Scientist: How does a small helical protein hold on to a site made mostly of oily side chains, with only scattered charges and hydroxyls? The target is 65-kDa microtubule-associated protein 5 from Malvoideae, possibly just one domain of it, and the binder has 66 residues.

Target: MTTLPPSLSPSTTLPPSLSPSRSQTTCASLLQELQIIWDEIGESDGERDNMLLELEQECLNIYRRKAEMTRKCKTDLHNSLAQFESEIAKMVSSLGEHSFSFSRVCSIFFSLSNIVIVMEL

Starting binder: GLSDEEFDQALERLRRLIMAAYRYVAERTGNPDVVERLAEDAEELHDELMRIREERRERRRRRRAA

Here is the predicted structure of the unmutated complex.
């Protein structure tokens, strides 16, 4: 009944790769394990709340740091691309009478900025 | 204007700079669709640079033949 754990039947029709029903270590599974341990040691609700708040704060700090690093990487890419574009424009300009021949080259290359913007997605 | 040698050297410097820029971006993206797009654009740019060089050489041949 509540015990018809599907894990006892050979895992059947495992939908092909769509849902590995096998348990993996997840944040939820670790939190459940933590609750079991807290129950075993009789940990108070107040202390459990404090530990969960600390855990949340550590997770938020990790996300903030990762977001900051990613934003810096994006800014560095934009700045470097702007420098490449400037150098390419200088080189094309230095070709004097030939610079007109490079209009398509510049058009294709400068669309790279749009590619970098899409990388946000 | 530029001699054939000077033009070829300038063109090669430009090609290297363009390819360095595409490599710089490709190394920093984790999106394989972006990498594929960059490779397609880089190939198109290489072909366009080769076309520019050949057109200049053809113009010079016609002028010498005249």
């Amino acid at each position: 009944m509540t015990t018809l754990p599907p894990s006892l039947s050979p895992s059947t029709t495992l939908p092909p790769s769509l849902s590995p029903s096998r348990s993996q270590t997840t944040c939820a599974s670790l939190l459940q394990e933590l609750q079991i341990i807290w129950d075993e040691i009789g940990e108070s609700d107040g202390e459990r709340d404090n530990m969960l708040l600390e855990l949340e704060q550590e997770c938020l700090n990790i996300y903030r740091r990762k977001a900051e690093m990613t934003r810096k990487c994006k800014t560095d890419l934009h700045n470097s691309l702007a420098q490449f574009e400037s150098e390419i424009a200088k080189m094309v300009s230095s070709l004097g009478e030939h610079s007109f021949s490079f209009s398509r080259v510049c058009s294709i290359f400068f669309s790279l900025s749009n590619i970098v913007i899409v990388m946000e997605l | 204007g530029l001699s054939d040698e000077e033009f070829d050297q300038a063109l090669e410097r430009l090609r290297r700079l363009i390819m360095a820029a595409y490599r710089y971006v490709a190394e920093r993206t984790g999106n394989p669709d972006v990498v594929e797009r960059l490779a397609e654009d880089a190939e198109e740019l290489h072909d366009e640079l080769m076309r520019i060089r050949e057109e200049r050489r053809e113009r010079r041949r016609r002028r010498r033949a005249a």

Colleague: The binder lays two helices against the target's helical surface, and each trial alters the baseline, meaning the best binder so far. All the structures and binding changes here are computed predictions, not observations.

Scientist: Does p.Ala21Arg/p.Ile52Asp leave predicted binding intact?

Colleague: No, it impairs it severely, and no reliable pose emerges. Binder Ala21 sits against target Phe84 and Phe109, while binder Ile52 meets target Ser101 and Phe102. Both replacements bring charge to aromatic surfaces, where shedding water is probably costly. The baseline stands.

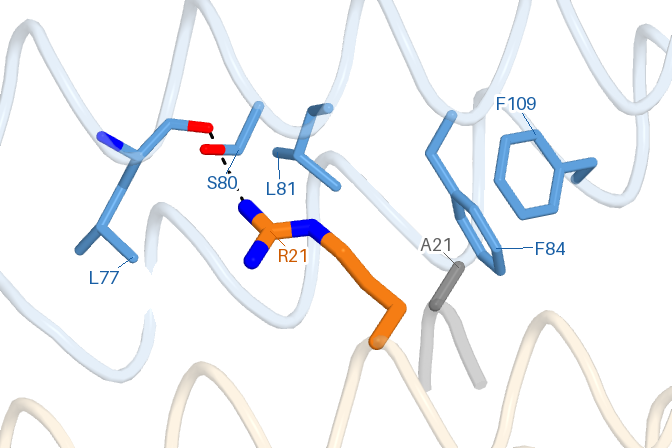
Close-up of p.Ala21Arg, with the old side chain gray, the new one orange, and target residues including Phe84 and Phe109 blue. The close-ups each come from a single predicted structure, whose polar contacts are dashed; some don't hold up in repeat predictions, and the text doesn't count them.

Scientist: How would you classify predicted binding after p.Leu14Ala/p.Glu48Gly?

Colleague: Greatly decreased, with the placement left uncertain. Binder Leu14 nestles among target Ile88, Met91 and Phe102, and binder Glu48 forms a salt bridge with target Arg104. Alanine would leave a gap, while glycine removes the charge and tends to loosen a helix. Either could be responsible.

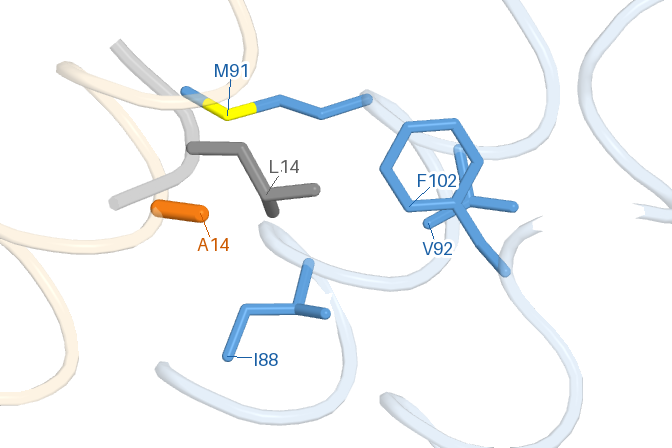
p.Leu14Ala overlaid on the baseline pose, with target Ile88, Met91, Val92 and Phe102.

Scientist: Does p.Glu44Ala/p.Arg56Lys favour or disfavour binding in the model?

Colleague: It strongly disfavours it, leaving no dependable complex. Binder Glu44 also pairs with target Arg104 and leans on target Ile108, whereas binder Arg56 has no lasting contact. The missing carboxylate is the likelier cause, though it isn't tested alone.

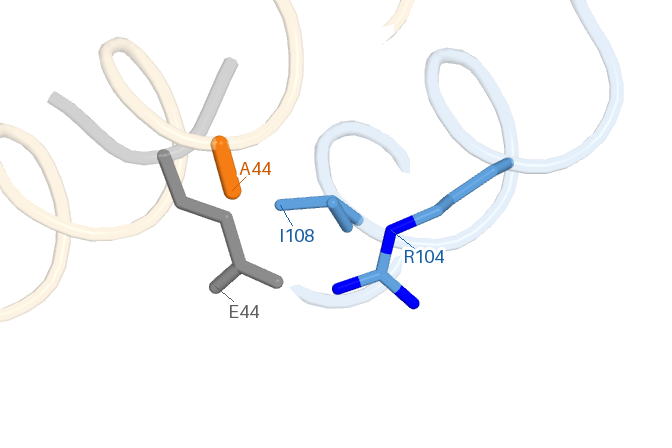
p.Glu44Ala overlaid on the baseline pose, with target Arg104 and Ile108.

Scientist: Is p.Leu17Trp/p.Ile52Lys predicted to be deleterious?

Colleague: Yes, highly, and the binder finds no convincing position. Its Leu17 fits among target Phe84, Glu87, Ile88 and Met91, where tryptophan may be too bulky. Lysine at binder position 52 again puts a charge beside target Phe102, this time a positive one.

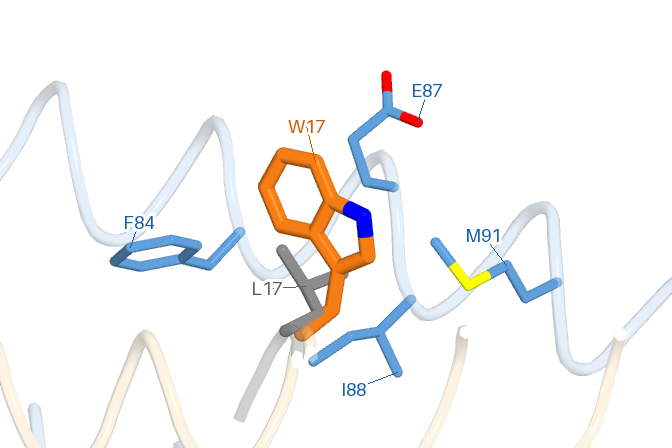
p.Leu17Trp beside target Phe84, Glu87, Ile88 and Met91.

Scientist: Does p.Leu11Ala/p.Tyr22Phe/p.Val25Leu/p.Leu45Asp reduce predicted binding?

Colleague: Yes, sharply, with no trustworthy pose. Binder Leu11 touches target Phe102, and binder Tyr22 and Val25 cover target Phe109, Leu112 and Val116 between them. Those replacements stay hydrophobic. I suspect the aspartate most, because binder Leu45 lies against target Val105 and Ile108, which cannot compensate a charge.

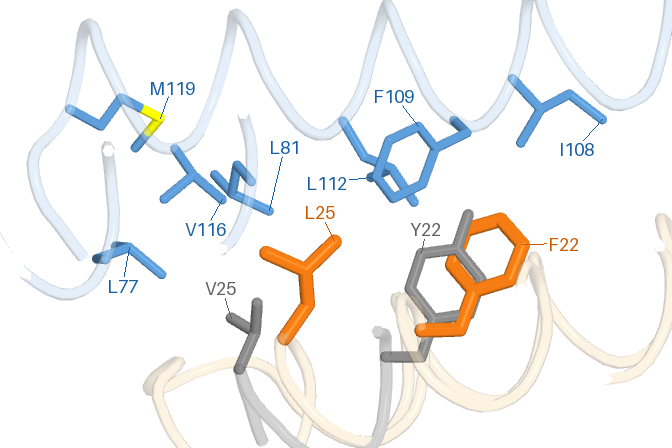
p.Val25Leu and p.Tyr22Phe near target Phe109, Leu112 and Val116.

Scientist: Does modelled binding survive p.Ala10Ser/p.Tyr22Ser/p.Tyr24Leu/p.Arg28His?

Colleague: No, it is badly impaired, and the arrangement is unresolved. Binder Ala10 meets target Leu95, and binder Arg28 only grazes the target. Binder Tyr24 rests on target Leu77 and Phe84 and hydrogen-bonds to target Ser80. Among these changes, serine at binder position 22 plausibly hurts by uncovering target Phe109 and Leu112.

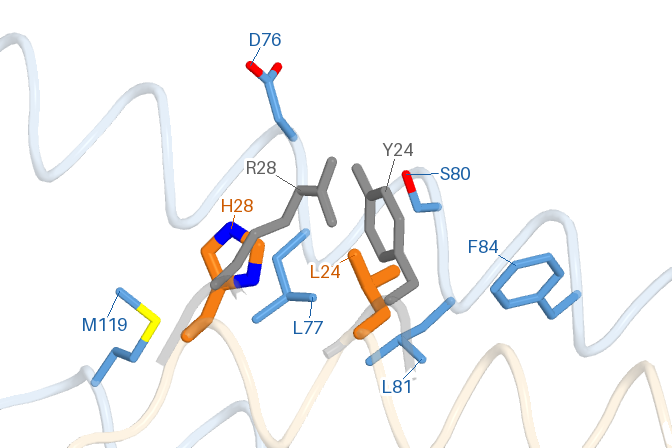
p.Tyr24Leu and p.Arg28His near target Leu77, Ser80, Phe84 and Met119.

Scientist: With p.Leu2Val/p.Phe7Leu/p.Ala21Gly/p.Arg37Phe, is predicted binding increased, decreased or unchanged?

Colleague: Decreased by a wide margin, without a credible pose. Binder Leu2 brushes target Leu95, binder Phe7 rests on it, and binder Arg37 lies along target Ile115. Glycine at binder position 21 removes the methyl facing target Phe84 and Phe109 and may weaken the first helix, but the effects can't be separated.

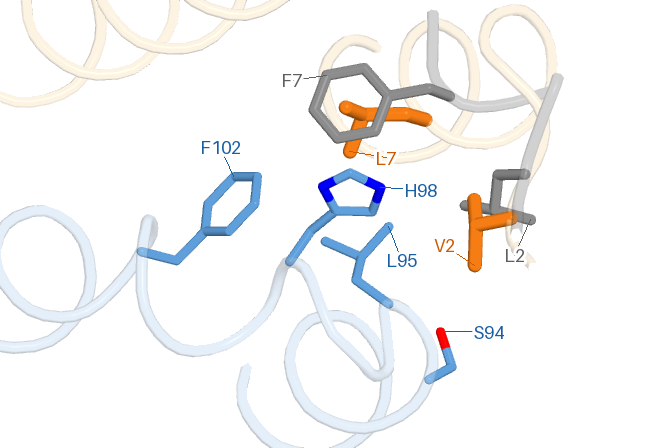
p.Phe7Leu and p.Leu2Val overlaid on the baseline pose, near target Leu95, His98 and Phe102.

Scientist: Comment on whether p.Leu14Ile/p.Tyr24Asn/p.Leu45Met/p.Glu48Arg favours predicted binding.

Colleague: It disfavours it heavily, and no clear binding mode remains. Arginine at binder position 48 would repel target Arg104, which the glutamate attracts. Asparagine offers target Leu77 and Phe84 little nonpolar surface, and the other replacements reshape the packing against target Ile88 and Ile108, so several causes are possible.

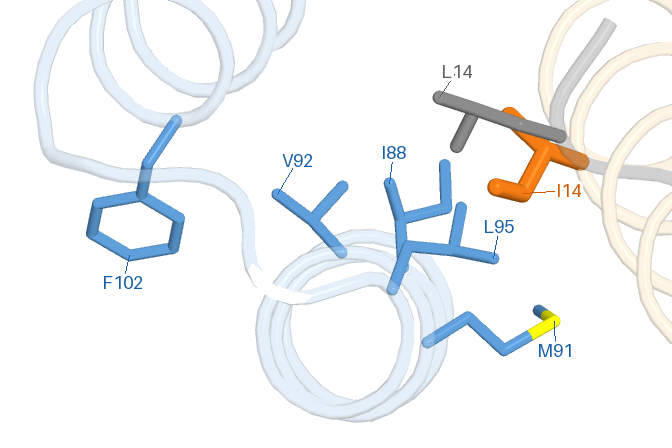
p.Leu14Ile among target Ile88, Met91 and Phe102.

Scientist: Is p.Ala21Ser/p.Leu45Phe deleterious in the predictions?

Colleague: Yes, severely, with no well-defined complex. Serine places a hydroxyl beside target Phe84 and Phe109, and phenylalanine may crowd target Val105 and Ile108. Arginine, glycine and serine at binder position 21 all appear in much poorer variants, which hints at a need for alanine, though each comes with other changes.

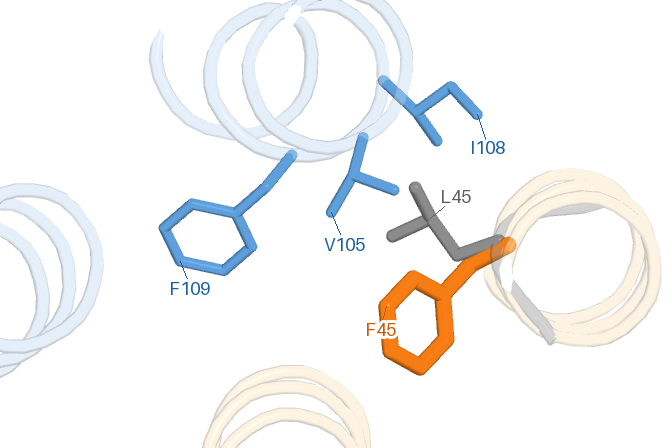
p.Leu45Phe beside target Val105, Ile108 and Phe109.

Scientist: Does p.Tyr22Phe/p.Leu45Val reduce modelled binding?

Colleague: No, it increases it, and this becomes the baseline. Binder Phe22 keeps the tyrosine's contacts with target Phe109 and Leu112, while binder Val45 retains target Ile108 but lets go of target Val105. Dropping a hydroxyl may suit that oily patch, or the smaller valine may ease the fit. Phe22 also appears in the poor variant carrying Asp45, which shows how a group can hide a tolerated replacement.

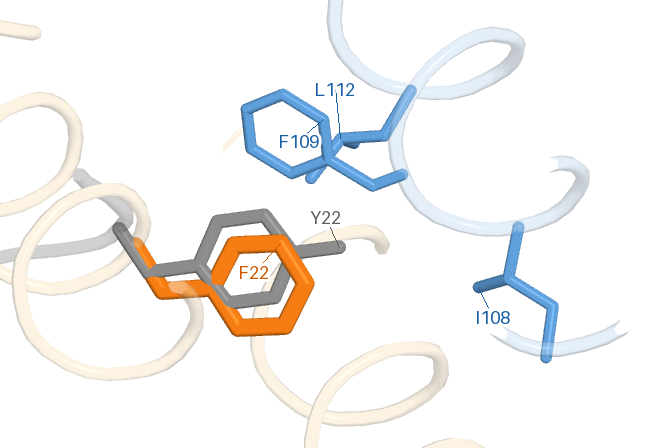
p.Tyr22Phe beside target Ile108, Phe109 and Leu112.

Scientist: Does p.Leu14Ala/p.Val34Lys/p.Leu38Ser/p.Glu48Arg leave predicted binding intact?

Colleague: No, it impairs it greatly, and the pose becomes unreliable. In this baseline, binder Leu14 meets target Met91, Val92 and Phe102, binder Val34 meets target Met119, and binder Leu38 meets target Leu112. Each gives way to something smaller or more polar, and the charge facing target Arg104 is reversed. Those costs probably add up.

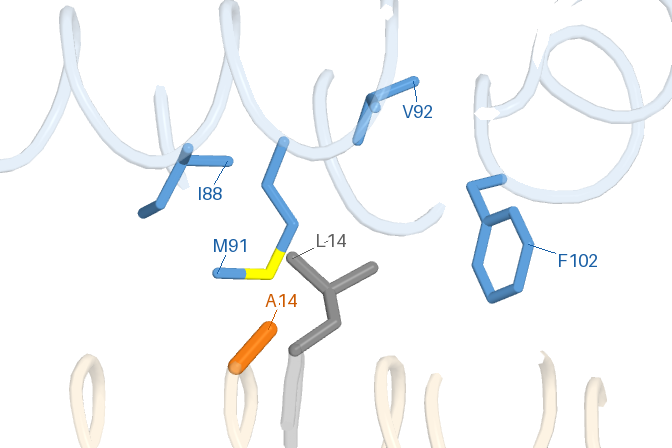
p.Leu14Ala overlaid on the baseline pose, with target Ile88, Met91, Val92 and Phe102.

Scientist: Classify the predicted effect of p.Phe7Arg/p.Arg37Lys on binding.

Colleague: Greatly decreased, although here the contacts can be read. Binder Phe7 lies against target His98 and Phe102, whereas Arg7 instead hydrogen-bonds to the backbone of target Leu95. Binder Lys37 gives up the arginine's contact with target Leu112 and only skims target Ile115, and binder Val25 loses target Val116. The new hydrogen bond apparently doesn't repay the lost packing.

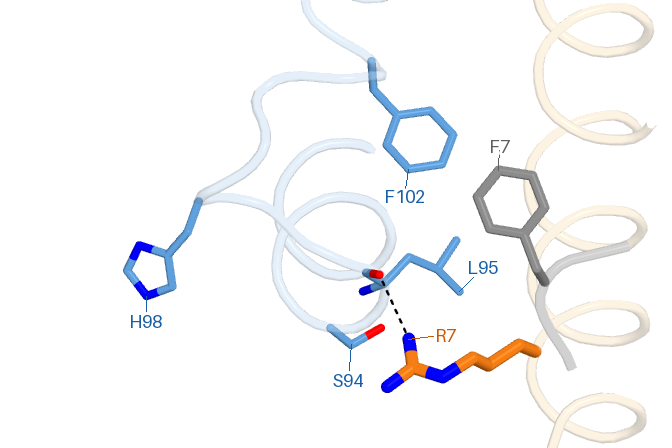
p.Phe7Arg near target Leu95, His98 and Phe102.

Scientist: Does p.Arg13Ala/p.Tyr24Lys favour or disfavour predicted binding?

Colleague: It favours it, and both replacements carry forward. Binder Ala13 has little of the arginine's contact with target Met91. Binder Lys24 still touches target Leu77 and Ser80, presumably through its methylenes, but loses the hydrogen bond and target Phe84. Binder Ala20 now reaches that ring, and binder Ala10 gains target Leu95. Meanwhile binder Phe7 swaps target His98 and Phe102 for Glu97, and binder Val34 loses target Met119. These mixed shifts don't clearly explain the gain.

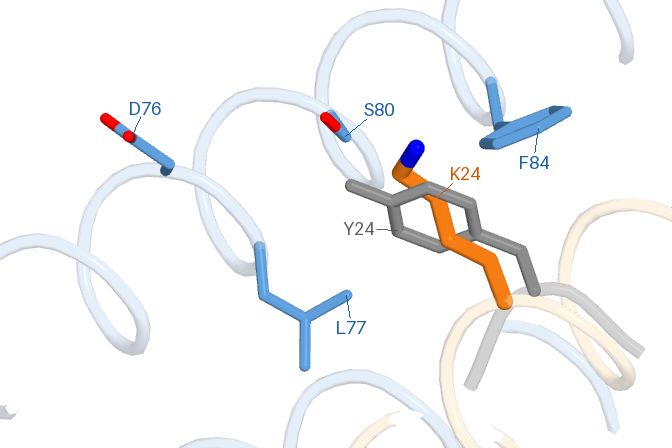
p.Tyr24Lys near target Leu77, Ser80 and Phe84.

Scientist: Is p.Ala10Phe/p.Arg15Phe/p.Asp33Val/p.Val34Ile expected to be deleterious?

Colleague: No, it is predicted to be advantageous and becomes the baseline. Where binder Ala10 touches only target Leu95, Phe10 also reaches target Met91 and Phe102. Binder Ile34 restores the contact with target Met119. Binder positions 15 and 33 have no consistent target contact before or after.

Elsewhere, binder Phe7 returns to target Phe102, binder Phe22 regains target Phe109, and binder Arg37 hydrogen-bonds to target Ser111. Binder Leu2 and Phe7 leave target Leu95, and Phe7 also leaves target Glu97. Fuller hydrophobic coverage is a plausible reason, but the credit belongs to the set.

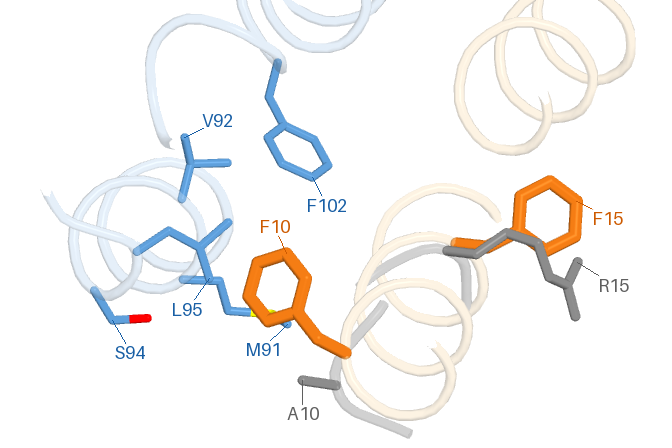
p.Ala10Phe and p.Arg15Phe, shown with target Met91, Leu95 and Phe102.

Scientist: Does p.Phe10Tyr/p.Lys24Arg/p.Val45Phe/p.Leu49Trp reduce predicted binding?

Colleague: Yes, drastically, leaving no settled pose. Tyrosine brings a hydroxyl toward target Met91, Leu95 and Phe102, while arginine keeps the charge beside target Ser80. Binder Val45 meets target Ile108, and binder Leu49 meets target Phe102 and Val105. Large rings on these successive helical turns may push the partners apart.

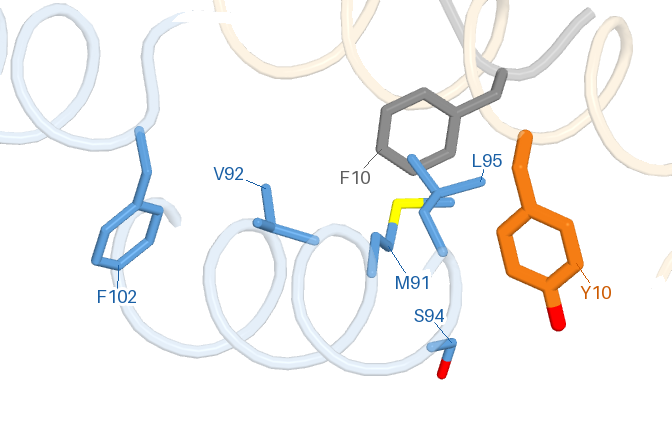
p.Phe10Tyr near target Met91, Leu95 and Phe102.

Scientist: Does predicted binding stay intact with p.Leu11Ile/p.Ile18His/p.Ala20Phe/p.Glu48Tyr?

Colleague: No, it is greatly impaired, and the model cannot place the binder with confidence. Tyrosine cannot keep the salt bridge to target Arg104, and histidine brings polarity to target Ile88. Phenylalanine may crowd target Phe84, and isoleucine changes the shape facing target Phe102. Any of these could contribute.

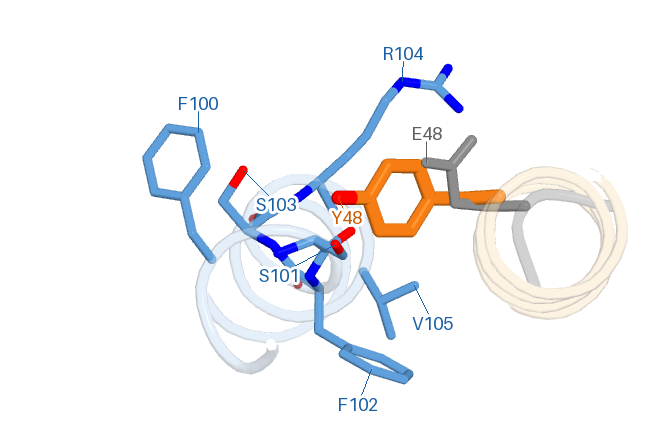
p.Glu48Tyr overlaid on the baseline pose, near target Arg104 and Val105.

Scientist: How would you classify predicted binding after p.Ile18Asn/p.Val45Ile?

Colleague: Sharply decreased, with no secure pose. Binder Ile18 rests on target Ile88, where an amide would probably lack hydrogen-bond partners. Isoleucine adds just one carbon beside target Ile108, and the starting leucine fits there, so I suspect the asparagine more, without proof.

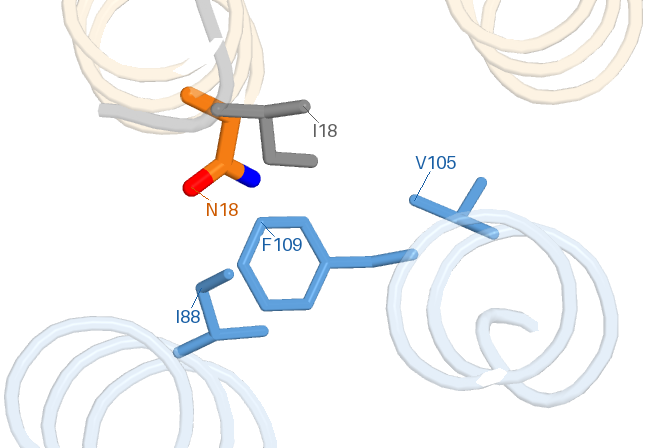
p.Ile18Asn overlaid on the baseline pose, with target Ile88, Val105 and Phe109.

Scientist: Which design comes out best overall?

Colleague: The one carrying p.Ala10Phe/p.Arg13Ala/p.Arg15Phe/p.Tyr22Phe/p.Tyr24Lys/p.Asp33Val/p.Val34Ile/p.Leu45Val. It is predicted to bind far better than the start, with a confidently modelled interface.

Final binder: GLSDEEFDQFLEALFRLIMAAFRKVAERTGNPVIVERLAEDAEEVHDELMRIREERRERRRRRRAA

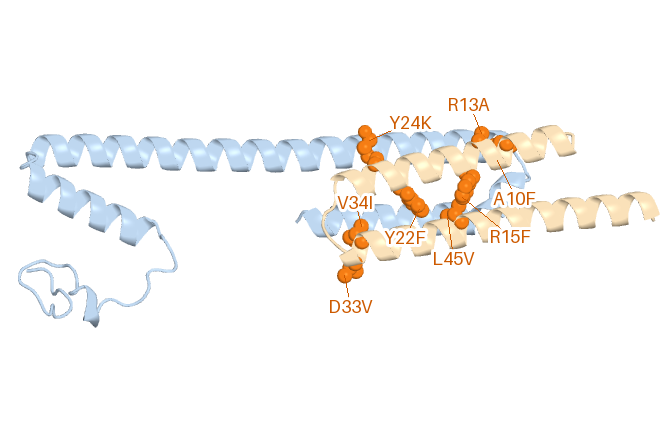
The whole final complex, with the target pale blue, the binder pale orange, and side chains that differ from the start as orange spheres.

Scientist: So what does this target want from a binder?

Colleague: The predictions favour a continuous hydrophobic face with carefully sized side chains. On the binder's first helix, Phe7, Phe10, Leu11 and Leu14 gather around target Phe102, and Leu17 and Ile18 cover target Ile88. Small alanines at binder positions 20 and 21 accommodate target Phe84, with Phe22 and Val25 continuing over target Phe109, Leu112 and Val116.

On the second helix, they favour aliphatic side chains: binder Ile34, Leu38, Val45, Leu49 and Ile52 run from target Met119 back to Phe102. Polar groups suit the places that offer them company, with binder Glu44 and Glu48 paired to target Arg104, binder Arg37 bonded to target Ser111, and binder Lys24 beside target Ser80.

They argue against polar or charged side chains within the hydrophobic face, shrinking binder Leu14, removing either glutamate, or putting large rings at binder positions 17, 20, 45 and 49. Since every trial combines replacements, the overall pattern is better supported than any single preference.